# Nanobody edits against the growth inhibitor PemK

Target, PemK from Rhodospirillales: MEIPAPKVGHVIAYAYVWRQEYAAGQREGAKNRPCAIVLATARDNGGRLIVTVAPITHTPPSDPAAAVEIWPLTKKRLGLDGNRSWVIVDDLNVFTWPGFDLQPVPQRPETCLYGPLPGGLIRQIRAAIARCYPSAALSDRDV

Starting nanobody, numbered sequentially along the chain: DVQLQASGGGSVQAGGSLRLSCVASQNILHFVALGWYRQVPGSQRERVALIVLGNPSYAGSVEGRFTISRDNAKNSIYLQMNNLKPEDSAVYYCRAHRRRNYWGQGTQVTVSS

Predicted starting complex, target first:
């Protein structure tokens, strides 16, 4: 699997861990899911990028303010299915790129990258994270 | 490994202004959240103003009077505090959040009637 440089607005296949699972001690994702990169500019001492991702789910949000629905045309261009999907903006994972939890895209095992979100949608997602931030969880996946 | 140095506190009469500064030892664009909290003795730290992924937000008690900003070239964030009130008196802490929270040492703001 070829691993590209991470870029804000790209959707990747990732073995995500939800905030409740992480708080309970879980360190391996139960299943792979599409995740949106919302920050990719942080570096550690080794010059590696630190990436923050938000998960994409078909589960309708109980709190609409904690989610951003993905536009149907965007889902088609990314190769996602036709079911409704939301980016959950109060549950985030942080890790050093490329990390062990990067996964092949189910239909394209040569890559972890579904593709880019439109600029308007990534701006909407980042603004929604900012509104939820006081209650948002950032789970450190490098531990 | 991330150091934050806060400055700009002092004493001012009600209605006055102060500008707080916080210099980071790393590039401020690398943090999910940057901003200011304040604390009076005996209380928990409270959020004053944040920039989260480039989006500023304010506590209701300071909105319209305080402005958060950043200068990427100087690795600094600022808090411009106008129309200060005695209830704004506190130790102000800058904060940066990436994997964990990093806090500055605090700077005292005292507003007299």
């Amino acid at each position: 699997m070829e691993i590209p440089a991470p870029k804000v607005g790209h959707v990747i296949a990732y073995a995500y861990v939800w905030r409740q699972e992480y708080a309970a001690g879980q360190r391996e994702g139960a299943k792979n899911r599409p995740c949106a990169i919302v920050l990719a500019t942080a570096r550690d001492n080794g010059g590696r990028l630190i990436v923050t991702v938000a998960p994409i789910t078909h589960t309708p949000p109980s709190d609409p303010a904690a989610a951003v629905e993905i536009w149907p045309l965007t889902k088609k261009r990314l190769g996602l299915d036709g079911n409704r999907s939301w980016v959950i903006v109060d549950d985030l994972n942080v890790f050093t790129w490329p990390g062990f939890d990067l996964q092949p895209v189910p239909q394209r095992p040569e890559t972890c990258l579904y593709g880019p979100l439109p600029g308007g949608l990534i701006r909407q997602i980042r603004a929604a994270i900012a509104r939820c931030y006081p209650s948002a969880a950032l789970s450190d996946r490098d531990v | 490994d991330v150091q934050l140095q806060a400055s700009g506190g002092g004493s001012v009469q009600a209605g006055g202004s102060l500008r707080l500064s916080c210099v980071a030892s790393q590039n401020i664009l690398h943090f999910v959240a940057l901003g200011w909290y304040r604390q009076v003795p005996g209380s928990q730290r409270e959020r004053v103003a944040l920039i989260v992924l480039g989006n500023p937000s304010y506590a209701g008690s300071v909105e319209g009077r305080f402005t958060i900003s950043r200068d990427n070239a100087k690795n600094s964030i600022y808090l411009q505090m106008n129309n200060l009130k005695p209830e704004d008196s506190a130790v102000y802490y800058c904060r940066a959040h990436r994997r964990r929270n990093y806090w500055g040492q605090g700077t005292q703001v005292t507003v007299s009637s």

All structures and binding outcomes here are computed, not measured.

## V52F

V52F is predicted to impair complex formation relative to the parent sequence, the best design so far. Binder V52, in CDR2, rests against target A130 and Y133. The variant has no reliable pose, possibly because a ring is too bulky here.

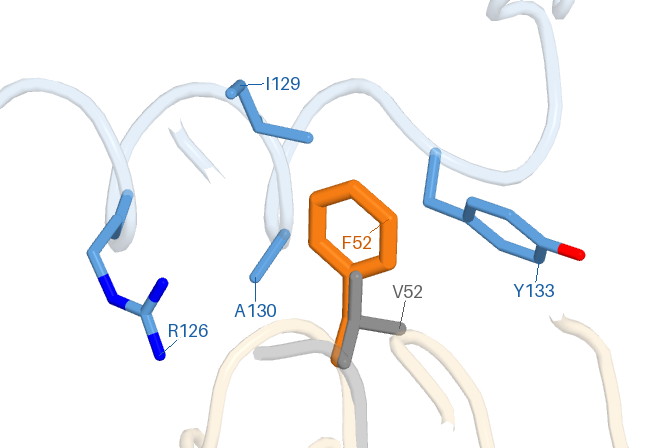
V52F overlaid on the parent pose near R126, I129, A130 and Y133, with the old side chain gray, the new one orange and target residues blue. Each close-up shows one of several predicted models, with close polar atoms joined by dashes; the description keeps to bonds found in a majority of the models.

## L29S and H30R

L29S with H30R makes predicted binding weaker. In CDR1, L29 only grazes the target, while H30 lies against target T41, A42 and R43. No dependable pose emerges, and the effects of the edits cannot be separated.

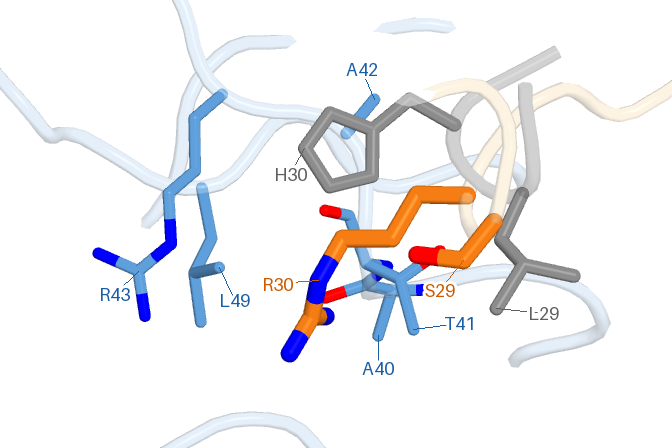
L29S and H30R overlaid on the parent pose near target T41, A42 and R43.

## L50K and V52I

Next to the parent sequence, the L50K/V52I variant is predicted to bind worse. Both original CDR2 residues touch target Y133. Added charge or bulk may disturb this nonpolar contact, but the variant's placement is too uncertain to tell.

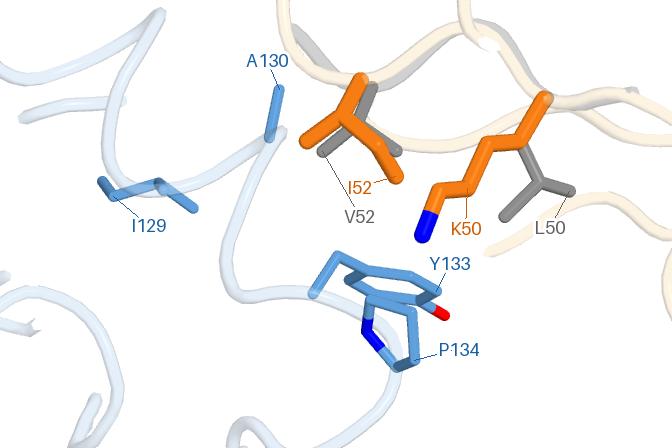
L50K and V52I overlaid on the parent pose near target A130 and Y133.

## L29I and R99K

The computed consequence of L29I with R99K is a loss in binding, with no credible pose. In CDR3, R99 contacts target I50, hydrogen-bonds to T96 and forms a salt bridge with D142. Lysine keeps the charge but may not reproduce arginine's hydrogen bonding, although L29I could also contribute.

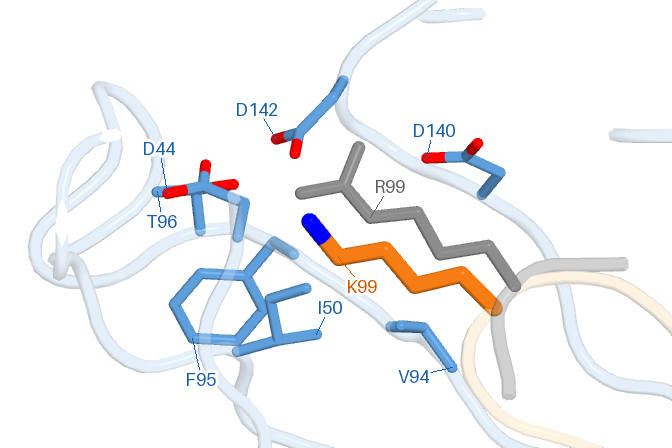
R99K overlaid on the parent pose near target I50, T96 and D142.

## V32F

V32F makes predicted binding stronger. Valine at this CDR1 position reaches target L39 and L138. Phenylalanine keeps these and adds T52, L92, I129 and Y133, apparently filling a largely hydrophobic pocket. The edit enters the parent sequence.

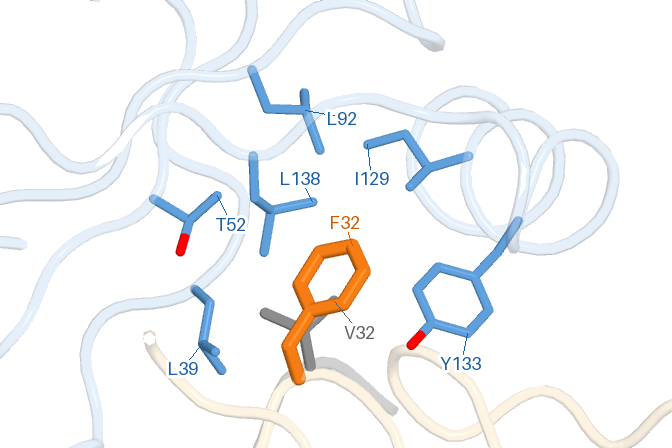
V32F among target L39, T52, L92, I129, Y133 and L138.

## H30K

Compared with the parent sequence, H30K is expected to bind worse. Histidine sits along target T41–R43 and hydrogen-bonds to the T41 backbone. In a shifted pose, lysine instead meets V94 and forms salt bridges with D140 and D142. Binder L29 gains contacts, but F32 loses target L39, T52 and L138, which probably outweighs the new charge pairs.

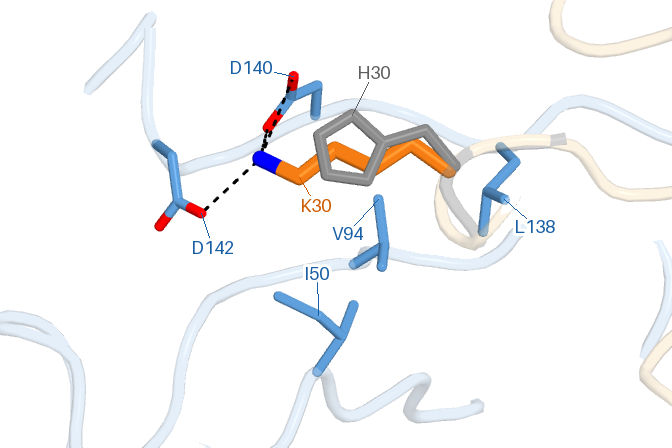
H30K near target V94, D140 and D142, with the old binder overlaid on the new pose.

## F32M and H97I

For F32M with H97I, the modelled result is a loss in binding. Methionine keeps target L92 and Y133 and adds A136, but misses the rest of the pocket. Isoleucine in CDR3 touches Y133 without histidine's hydrogen bond. The pose shifts, also breaking hydrogen bonds from binder L53 to target R126 and from binder R95 to Y133.

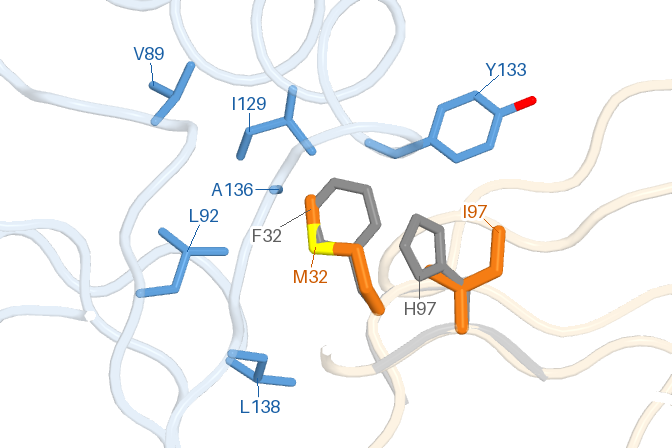
F32M and H97I near target L92, Y133 and A136, with the old binder overlaid on the new pose.

## S57T and N101D

S57T with N101D makes predicted binding much stronger. Threonine's extra methyl group plausibly explains a new CDR2 contact with target A130. In CDR3, N101 skims Y133, whereas D101 has no stable contact. Binder R98 also gains a salt bridge with target D44. Neither edit can take sole credit, and both are carried forward.

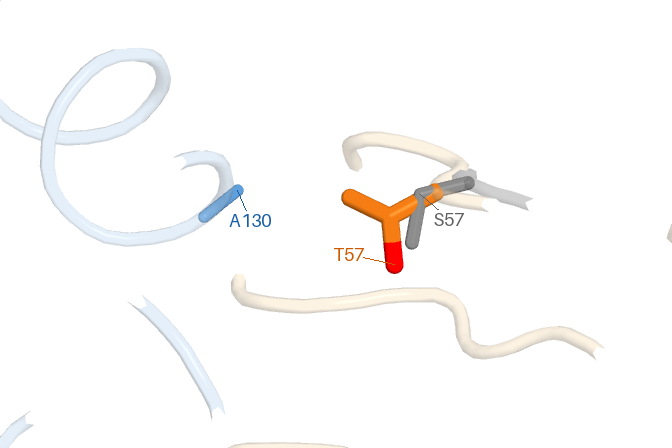
S57T beside target A130.

## L29I and A33F

Against the parent sequence, the L29I/A33F variant is predicted to bind far worse and lacks a reliable pose. L29 is peripheral, while A33 in CDR1 sits directly against target Y133. Crowding by the new ring is a plausible but untested cause.

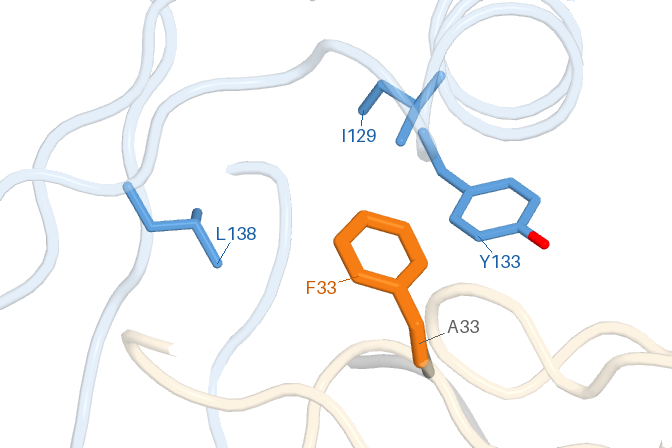
A33F near target I129, Y133 and L138.

## H30R and F32V

H30R with F32V brings a large computed loss in binding. Arginine extends along target T41–D44 and hydrogen-bonds to the A42 backbone, but valine retains only L138 in the pocket. Salt bridges from binder R98 to target D44 and from R99 to D140 disappear. The emptied pocket probably contributes, given the earlier V32F result.

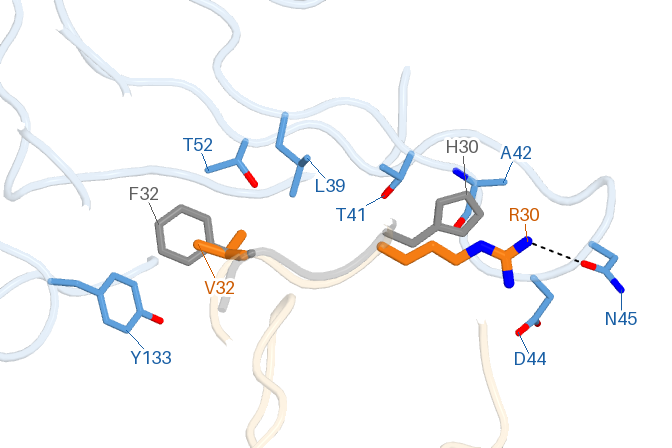
H30R and F32V near target L39, T41, A42, D44 and Y133.

## F32V and T57S

F32V with T57S makes predicted binding much weaker. Valine reaches only target L39 and L138, serine loses A130, and binder R98 releases D44. D101 is still present, so it appears unable to make up for these reversions.

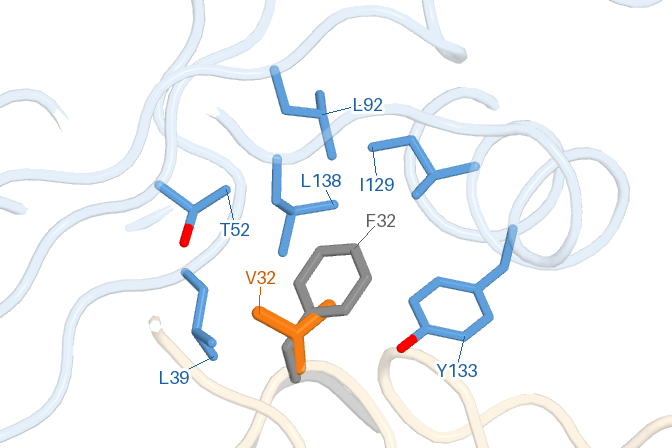
F32V among target L39, T52, L92, I129, Y133 and L138.

## R95K

Next to the parent sequence, R95K is predicted to bind better. Both residues hydrogen-bond from the base of CDR3 to target Y133, and binder R99 gains contact with target I50. A slimmer side chain may let the loop settle, though the contacts offer little explanation. K95 is kept.

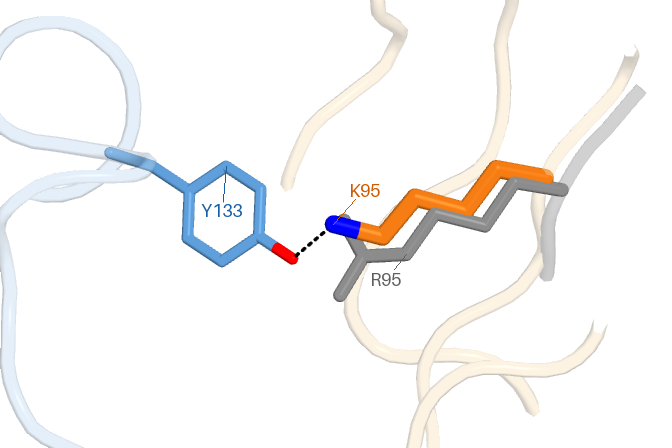
R95K beside target Y133.

## L53K

The modelled consequence of L53K is a large loss in binding, with no trustworthy pose. This CDR2 leucine nestles against target V38, L39, R126 and I129, and a backbone hydrogen bond links it to R126. Lysine probably suits this site poorly, bringing positive charge to nonpolar residues and an arginine.

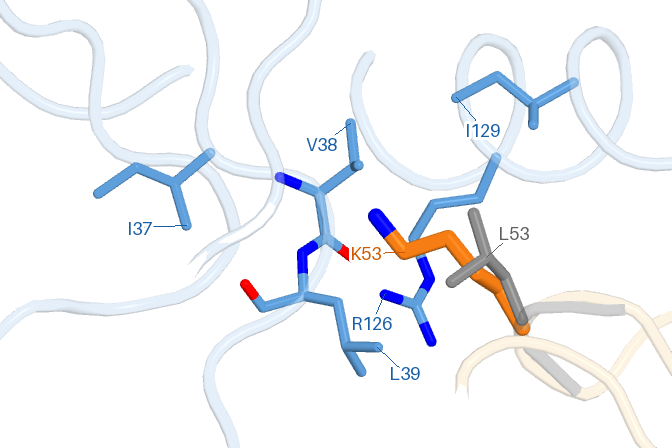
L53K overlaid on the parent pose near target V38, L39, R126 and I129.

## A33F and R99W

A33F with R99W makes predicted binding much weaker, leaving the pose unresolved. The first edit adds bulk against target Y133. The second removes the arginine that bonds to T96 and pairs with D140 and D142. Either could be responsible.

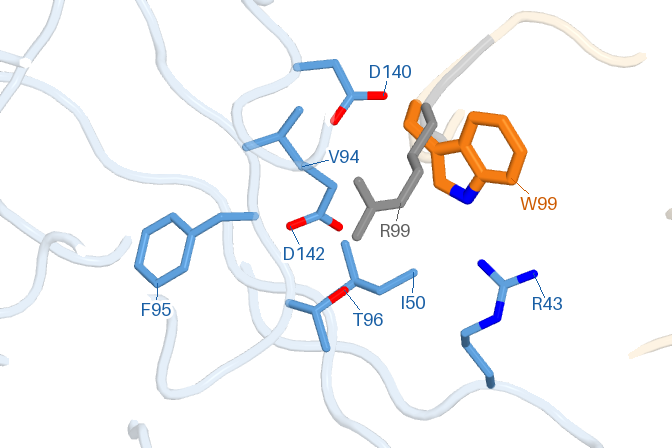
R99W near target I50, T96, D140 and D142.

## L29K

The L29K variant is expected to bind about as well as the parent sequence. Leucine brushes target L39 and T41, and lysine only T41, consistent with a tolerant edge position. Binder R98 gains a hydrogen bond to the target A42 backbone without evident benefit. L29 stays.

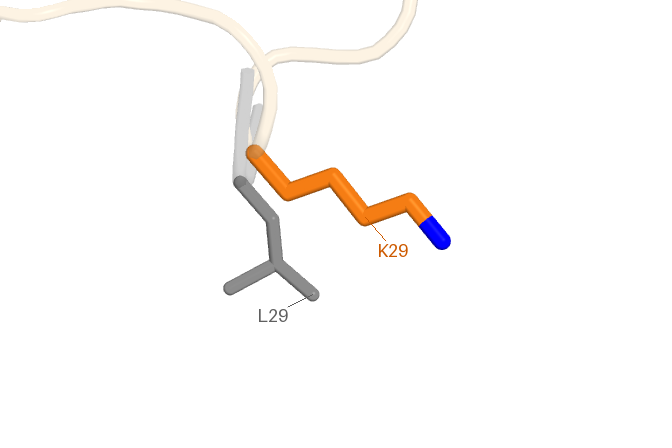
L29K, with no target residue near enough to draw.

## R98S

R98S has little computed consequence for complex formation. Arginine leans on target I50 in this parent sequence, while serine only grazes L138. The arginine therefore seems dispensable here, although the edit is not adopted.

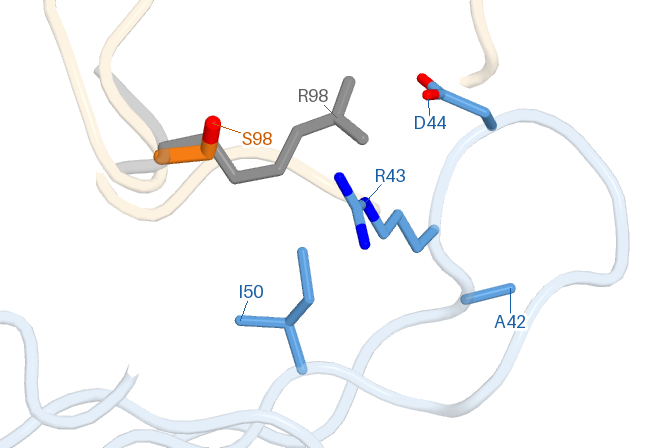
R98S near target A42, R43, D44 and I50.

## Q26S and K95S

Q26S with K95S makes predicted binding stronger. In CDR1, serine turns a glancing contact with target D44 into a hydrogen bond. Binder S95 makes no stable contact, H97 also loses its hydrogen bond to target Y133, and R99 sits less closely against D140. Those bonds to Y133 thus appear nonessential, but this step does not isolate the source of the gain. Both edits are kept.

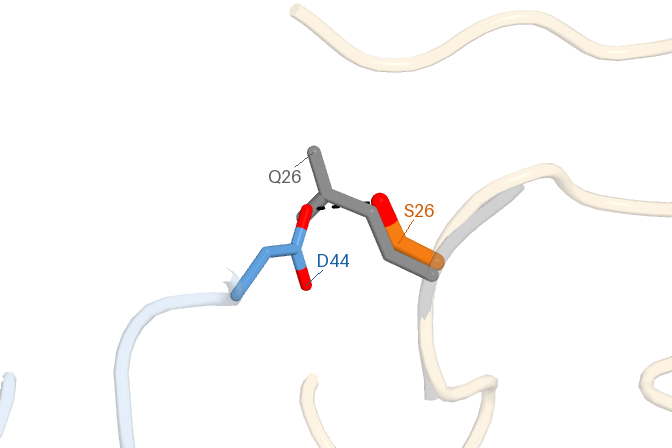
Q26S beside target D44.

## Final design

The best design carries Q26S, V32F, S57T, R95S and N101D. It has a confidently modelled interface and is predicted to bind far better than the starting nanobody.

Final sequence: DVQLQASGGGSVQAGGSLRLSCVASSNILHFFALGWYRQVPGSQRERVALIVLGNPTYAGSVEGRFTISRDNAKNSIYLQMNNLKPEDSAVYYCSAHRRRDYWGQGTQVTVSS

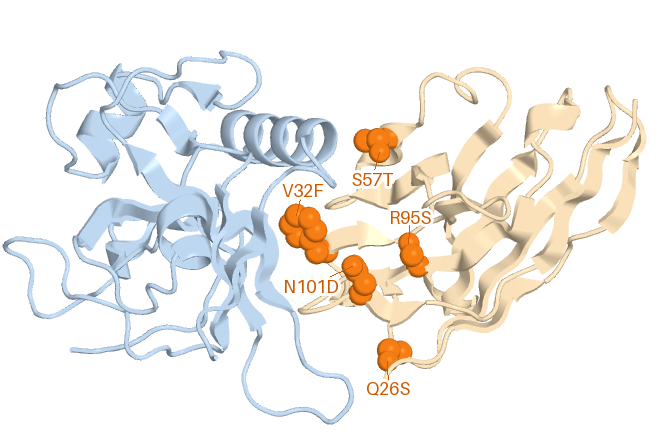
The final complex, with the target pale blue, the binder pale orange and side chains that differ from the start as orange spheres.

## What the predictions favor against PemK

The predictions favor a hydrophobic core built on binder F32 and L53. A large aromatic side chain at 32 fills the pocket between target L39, T52, L92, I129, Y133 and L138, while leucine at 53 covers the patch around V38 and I129. The best design surrounds target A130 and Y133 with compact A33, V52 and T57, together with L50 and N55.

Polar contacts flank this core. Binder H30 follows the target backbone at T41–A42, S26 hydrogen-bonds to D44, and R99 engages T96, D140 and D142. Position 95 does not appear to need arginine, while 29 and 98 tolerate lysine and serine, respectively.

The clearest things to avoid are lysine at 30 or 53, phenylalanine at 52 and a small residue at 32. Enlarging A33 or replacing R99 also looks unfavorable, though those edits occur only in pairs. New salt bridges are not expected to help if they come at the cost of hydrophobic packing.